Designing a minibinder against a CBS domain-containing protein

The binder covers an exposed strand of its target, along with neighboring loops and part of a helix. That target is a cyclic nucleotide-binding/CBS domain-containing protein from Gammaproteobacteria, possibly just one domain of it. Nothing here has been tested at the bench: structures and effects on binding all come from a model.

Target sequence: MEEMIASGRTPTSVSDVMTRTLITVTDDTSVHDAMHEMRKNEVSSLVVEPNDSGEWGIMTRRDIVTKIVREGKSPTDITVGEIASRPVVTVAPETHLREAANTIAEKNISRLLVAGKDGEPMGITTETDIFGAIEQSGWLPEA

Starting binder, 81 residues: SAQRVMNVNYFIGDYILGLRVYSDGKVYVYLAKSSKYPRELSEAEGVVEIPEEKAEEFLKRLKSLSDDEQIKLHKEVLASN

The two are predicted to dock like this:
């Protein structure tokens, strides 16, 4: 399998760097079980399935540290729905990586859900994915 | 009734290719349109139960396949019922 850089293409949009596999849990999942799934699947966040309004959520390792561990709470007593952020911040798949980086900085977050025009999820991208694309290709092309 | 423990959703074009694991150990493979995320398995376009011991192997195969091959594999698994 060839990398995009090896094929002579430069990543420019979030769809070029996003991961299409979403590991999801529900609001009712205990944080304890969610932490197990994060470790098992080697991810630092879980996408939370939509609420009745259709809003997707996200729960990160930082959420657990700040809202459970620092508070001295037990993760068996807390559900994902109690600490997750909703709605998750989204960007379109054609969004330029520079614009995505601006969104991450402006909202002080580390990841974005990539969604189509009807709100359907397509993937997830992170600050690390964006920086990795810049590192591999040099500086981003002009938008 | 069993609660959903974990979901893996792979979004490819117009489809969601998914695996859902429940607290009673049951594992289901499903296919759905990406525009209609199924909150319950009954809302999916196709569902089949697979043996729990096959879940990890199934996910591993998915990661090694192209998008078209993944769609084909899901449809083949669903058709086996």

The binder's first strand pairs with the target's Arg20 to Thr24 stretch, while a binder loop reaches the target's Glu49, Pro50, Asp52 and Trp56. Each trial mutates the best binder so far, the incumbent, and is judged against it.

1. Which binds more strongly, the starting design or a variant taking asparagine 7 to threonine? The variant, by a large predicted margin. In the first strand, Asn7 hydrogen-bonds to the target's Thr24 and Glu49, whereas Thr7 keeps only the backbone pairing with Thr24. However, the binder's Tyr37 gains a hydrogen bond to that threonine, and its Asn9 gains one to the target's Leu22 backbone. A compact, strand-favoring residue may let its neighbors settle. This becomes the incumbent.

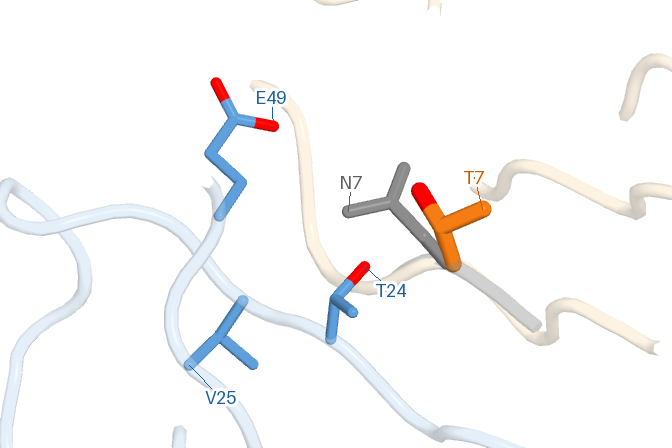
Asparagine 7 to threonine, with the old side chain gray, the new one orange, and the target's Thr24, Val25 and Glu49 blue. Throughout, dashed lines are the polar contacts of just the one model drawn; the text counts only contacts that most of the models share.

2. Does changing arginine 39 to isoleucine make a stronger or weaker binder? Weaker, the model says. This loop arginine forms a salt bridge with the target's Asp52 and a hydrogen bond to its Pro50 backbone. Isoleucine can do neither and finds no lasting contact, so Arg39 stays.

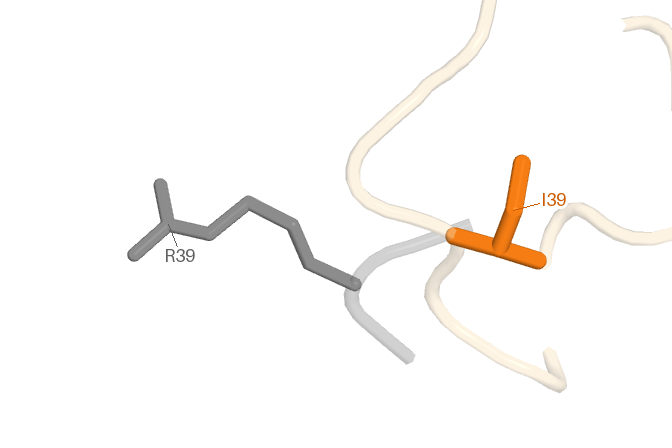
Arginine 39 to isoleucine, with the old binder overlaid on the new pose and no target residue near enough to draw.

3. Would threonine 7 to valine, tyrosine 10 to lysine and tyrosine 37 to glutamate help or hurt? Neither, really, as predicted. Val7 keeps the backbone pairing, and Lys10 lies against the target's Arg20 as well as Thr21. Glu37 gives up the tyrosine's hydrogen bonds and packing, merely grazing the target's Glu120. New contacts elsewhere, including packing on the target's Ile23, may compensate. The incumbent stands.

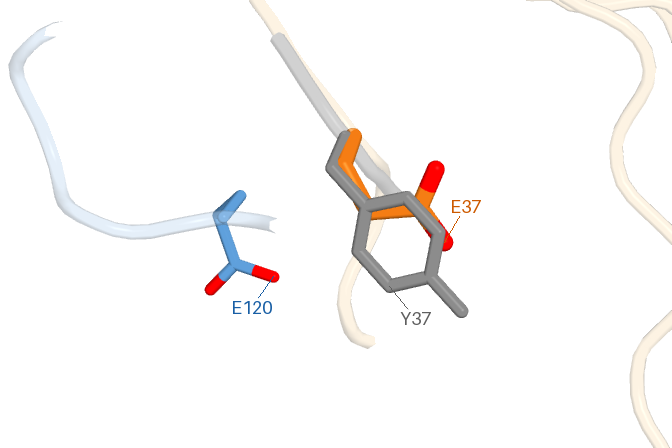
Tyrosine 37 to glutamate near the target's Glu120, with the old binder overlaid on the new pose.

4. Would you expect threonine 7 to methionine to help the binder engage? No, it should hinder engagement. Methionine adds packing against the target's Thr24, Val25 and Glu49, but the binder's Asn9 and Tyr37 lose the hydrogen bonds gained in trial 1. The longer side chain probably crowds them, and it is dropped.

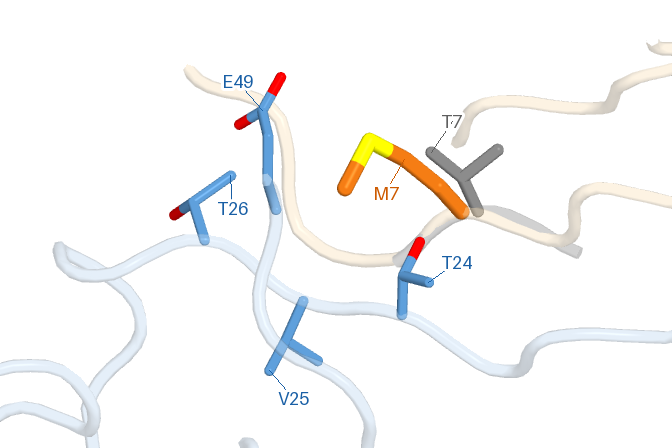
Threonine 7 to methionine beside the target's Thr24, Val25, Thr26 and Glu49.

5. Do serine 34 to alanine, tyrosine 37 to histidine and glutamate 56 to asparagine make the association less stable? Yes, far less stable in the model. Loop position 34 hardly touches the target either way. His37 retains the target's Trp56 but loses Thr24, Glu49 and Pro50, while helix position 56 trades a salt bridge with the target's Lys40 for a hydrogen bond. The blame cannot be divided, and none is kept.

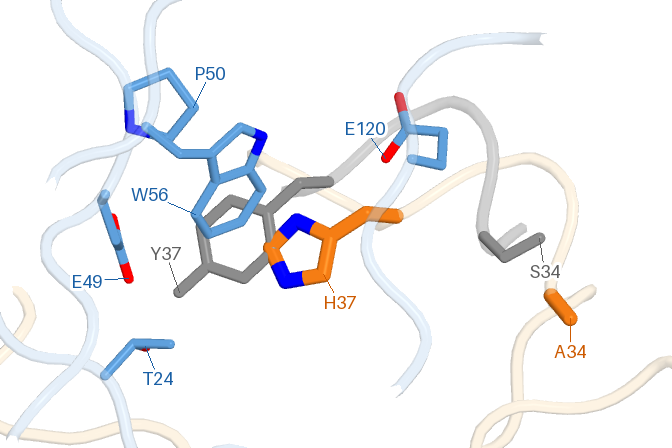
Tyrosine 37 to histidine and serine 34 to alanine, with the target's Thr24, Glu49, Pro50, Trp56 and Glu120.

6. How does a variant with tyrosine 10 to proline, serine 35 to alanine and arginine 39 to isoleucine rank? The incumbent is predicted to bind much more strongly. The binder shifts, moving position 10 from the target's Thr21 to Pro121 and breaking the backbone pairing with its Leu22 and Thr24. Ala35 and Ile39 hold no contact. Proline fits strands poorly and is a plausible culprit, though Ile39 already hurts alone.

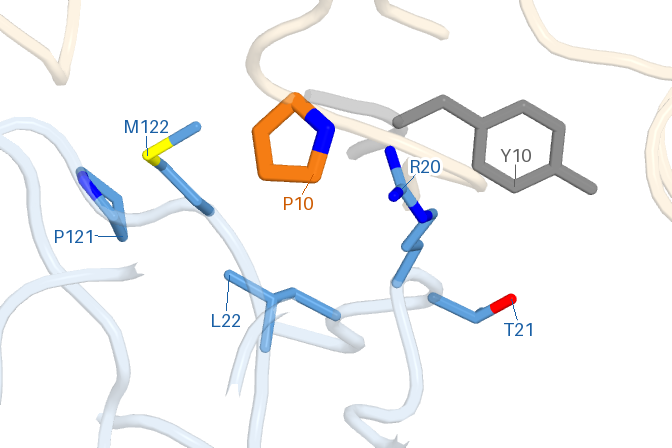
Tyrosine 10 to proline, with the target's Arg20, Thr21, Leu22, Pro121 and Met122.

7. Is the binder stronger or weaker with arginine 4 to tyrosine, phenylalanine 11 to valine and arginine 39 to glutamate? Much weaker by prediction, and the model cannot place it reliably. The lost arginines are salt-bridge partners for the target's Glu49 and Asp52, and Glu39 could repel the latter. Valine may also be too short for the target's Leu22, Pro121 and Met122, where Phe11 rests. All are discarded.

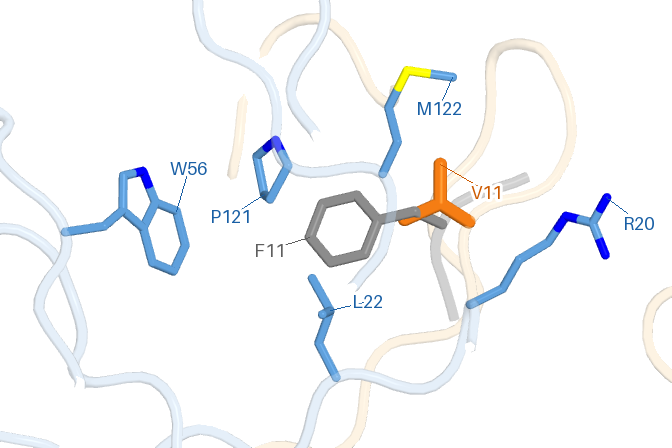
Phenylalanine 11 to valine, with the target's Arg20, Leu22, Trp56, Pro121 and Met122.

8. Would phenylalanine 11 to methionine help or hurt the interaction? It is predicted to help. Met11 preserves the strand's backbone hydrogen bond to the target's Arg20 and its packing on Leu22, Pro121 and Met122, and now leans on Arg20 too. A flexible hydrophobic chain may fit this patch better than a rigid ring. The variant takes over as incumbent.

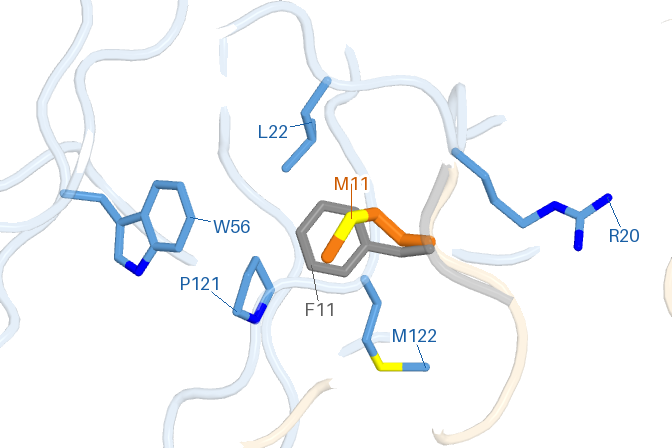
Phenylalanine 11 to methionine among the target's Arg20, Leu22, Trp56, Pro121 and Met122.

9. Should tyrosine 30 to phenylalanine help engagement? No, predicted engagement seems unaffected. This position, in the binder's third strand, makes no persistent contact with or without the hydroxyl. The incumbent keeps Tyr30.

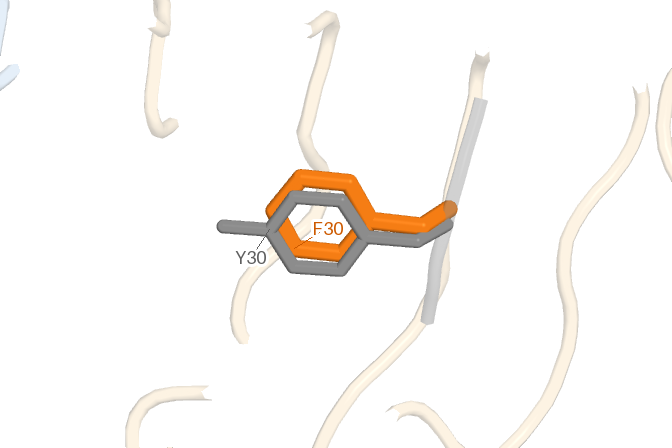
Tyrosine 30 to phenylalanine, with no target residue close enough to show.

10. With Met11 in place, does threonine 7 to methionine destabilize the association? Yes, the computed loss is large. Met7 again packs against the target's Thr24, Val25 and Glu49, and again the binder's Asn9 and Tyr37 each give up a hydrogen bond. Extra packing here seems a poor trade, so Thr7 remains.

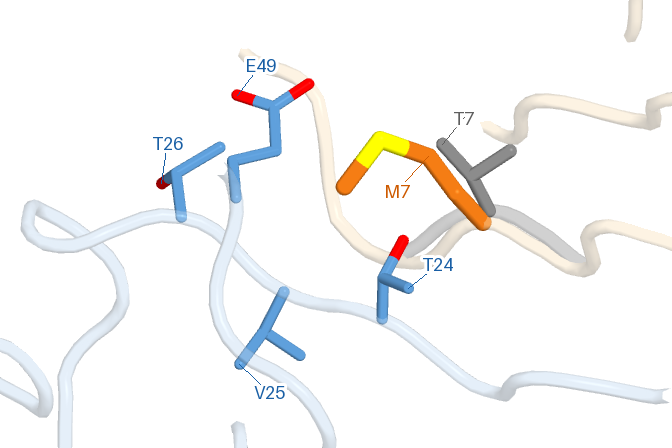
Threonine 7 to methionine in the Met11 binder, near the target's Thr24, Val25, Thr26 and Glu49.

11. Which binds more strongly, the incumbent or a variant with threonine 7 to valine, valine 8 to phenylalanine and aspartate 67 to glutamate? The incumbent, by a wide modelled margin. Val7 stays paired with the target's Thr24, and helix residue Glu67 preserves the salt bridge to its Arg20. Phe8 presses on the target's Thr21 and Ile23, while the binder's Asn9 loosens its hold on Leu22. The bulky ring may disturb the strand, but it is not tested alone.

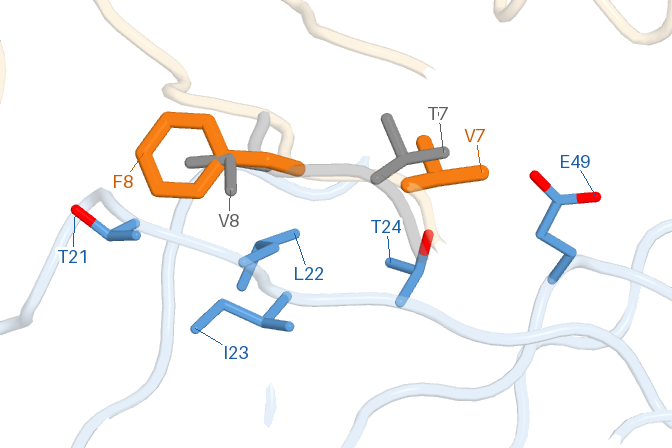
Threonine 7 to valine and valine 8 to phenylalanine, along the target's Thr21 to Thr24 and Glu49.

12. Does methionine 11 to glutamine give a stronger or weaker binder? Far weaker, according to the model. Gln11 keeps only the target's Met122, losing Leu22, Pro121 and the backbone bond to Arg20. Since the two side chains are similar in length, the patch likely needs a nonpolar partner. Met11 stays.

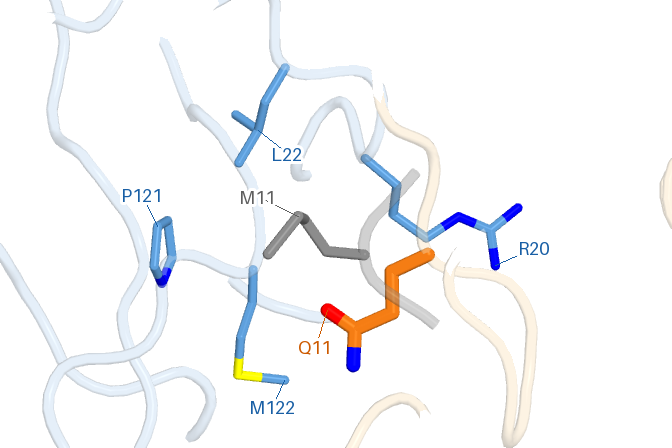
Methionine 11 to glutamine, with the target's Arg20, Leu22, Pro121 and Met122.

13. Would valine 5 to arginine, methionine 11 to glutamate and serine 34 to lysine help or hurt? They are predicted to hurt badly, leaving no trustworthy pose. Arginine replaces a valine that rests on the target's Glu37, and lysine a serine near its Glu120. A charge at the hydrophobic position 11 is the natural suspect after trial 12, though it is not isolated. The incumbent holds.

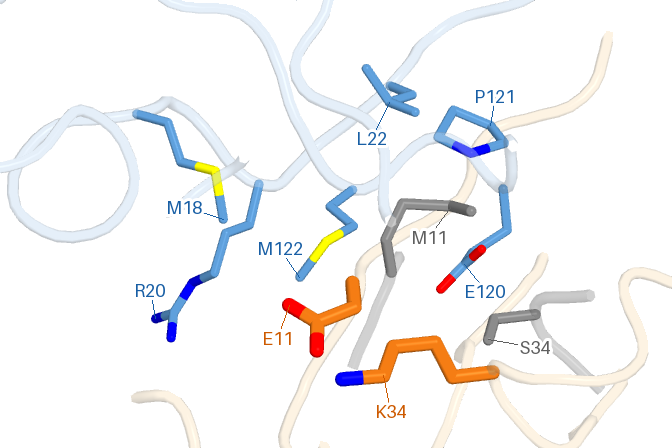
Methionine 11 to glutamate and serine 34 to lysine, with the target's Arg20, Leu22, Glu120, Pro121 and Met122.

14. Would you expect threonine 7 to aspartate, asparagine 9 to threonine and tyrosine 37 to isoleucine to aid engagement? No, they should hinder it greatly. Backbone pairing survives, but Thr9 lacks asparagine's further hydrogen bonds to the target's Leu22 and Thr24. Ile37 loses the tyrosine's bonds to the target's Thr24 and Glu49 and only brushes Trp56. The polar network thins at several points together, and the set is rejected.

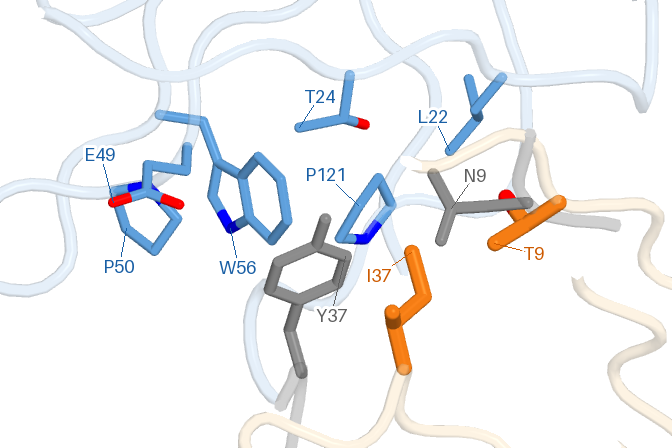
Tyrosine 37 to isoleucine and asparagine 9 to threonine, with the target's Leu22, Thr24, Glu49, Pro50, Trp56 and Pro121.

15. Do tyrosine 10 to phenylalanine, isoleucine 12 to valine and tyrosine 30 to phenylalanine make the association less stable? No, it is predicted to become more stable. The contacts do not explain why: position 10 still skims the target's Arg20 and Thr21, position 12 loses a faint touch on Arg20, and position 30 stays clear. Phe30 alone was neutral, which hints at the other mutations or the combination. All three enter the incumbent.

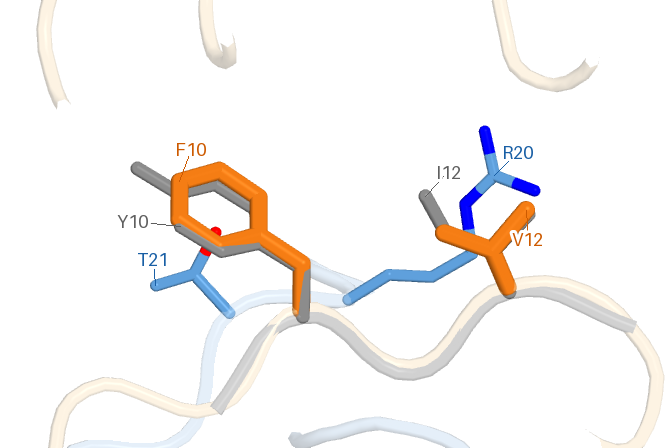
Tyrosine 10 to phenylalanine and isoleucine 12 to valine, near the target's Arg20 and Thr21.

16. How do arginine 4 to phenylalanine, methionine 6 to isoleucine and phenylalanine 10 to isoleucine rank against the incumbent? The two designs look equivalent in the model. Phe4 exchanges the target's Thr26 and the Glu49 salt bridge for packing on its Thr29, Asp33 and Glu37. Ile6 adds the target's Ile23 and Val25, and Ile10 stays peripheral. Gains and losses may cancel, and the incumbent is retained.

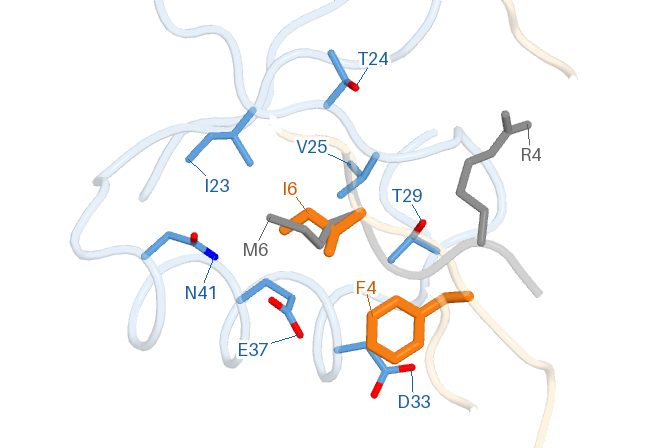
Methionine 6 to isoleucine and arginine 4 to phenylalanine, with the target's Ile23, Val25, Thr29, Asp33 and Glu37.

The best design overall comes from trial 15. It carries Thr7, Phe10, Met11, Val12 and Phe30, and is predicted to bind far better than the start, with a confidently modelled interface.

Final binder: SAQRVMTVNFMVGDYILGLRVYSDGKVYVFLAKSSKYPRELSEAEGVVEIPEEKAEEFLKRLKSLSDDEQIKLHKEVLASN

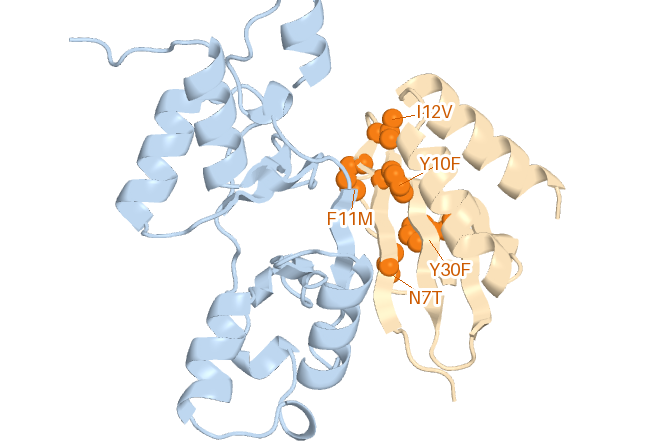
The final complex, with the target pale blue, the binder pale orange and side chains that differ from the start as orange spheres.

For this target, the predictions favor a binder strand paired with its Arg20, Leu22 and Thr24 through binder positions 11, 9 and 7. They prefer a compact threonine at 7 and a flexible, hydrophobic methionine at 11, resting on the target's Leu22, Pro121 and Met122. Position 39 wants arginine, facing the target's Asp52.

The best design also keeps Asn9 and Tyr37 hydrogen-bonded to the target's Thr24, and Asp67 paired with the target's Arg20. None of these is tested alone, and one variant loses Tyr37 at no net predicted cost. The predictions argue against methionine at 7, a polar side chain at 11, isoleucine at 39 and, less certainly, proline or added bulk within the pairing strand.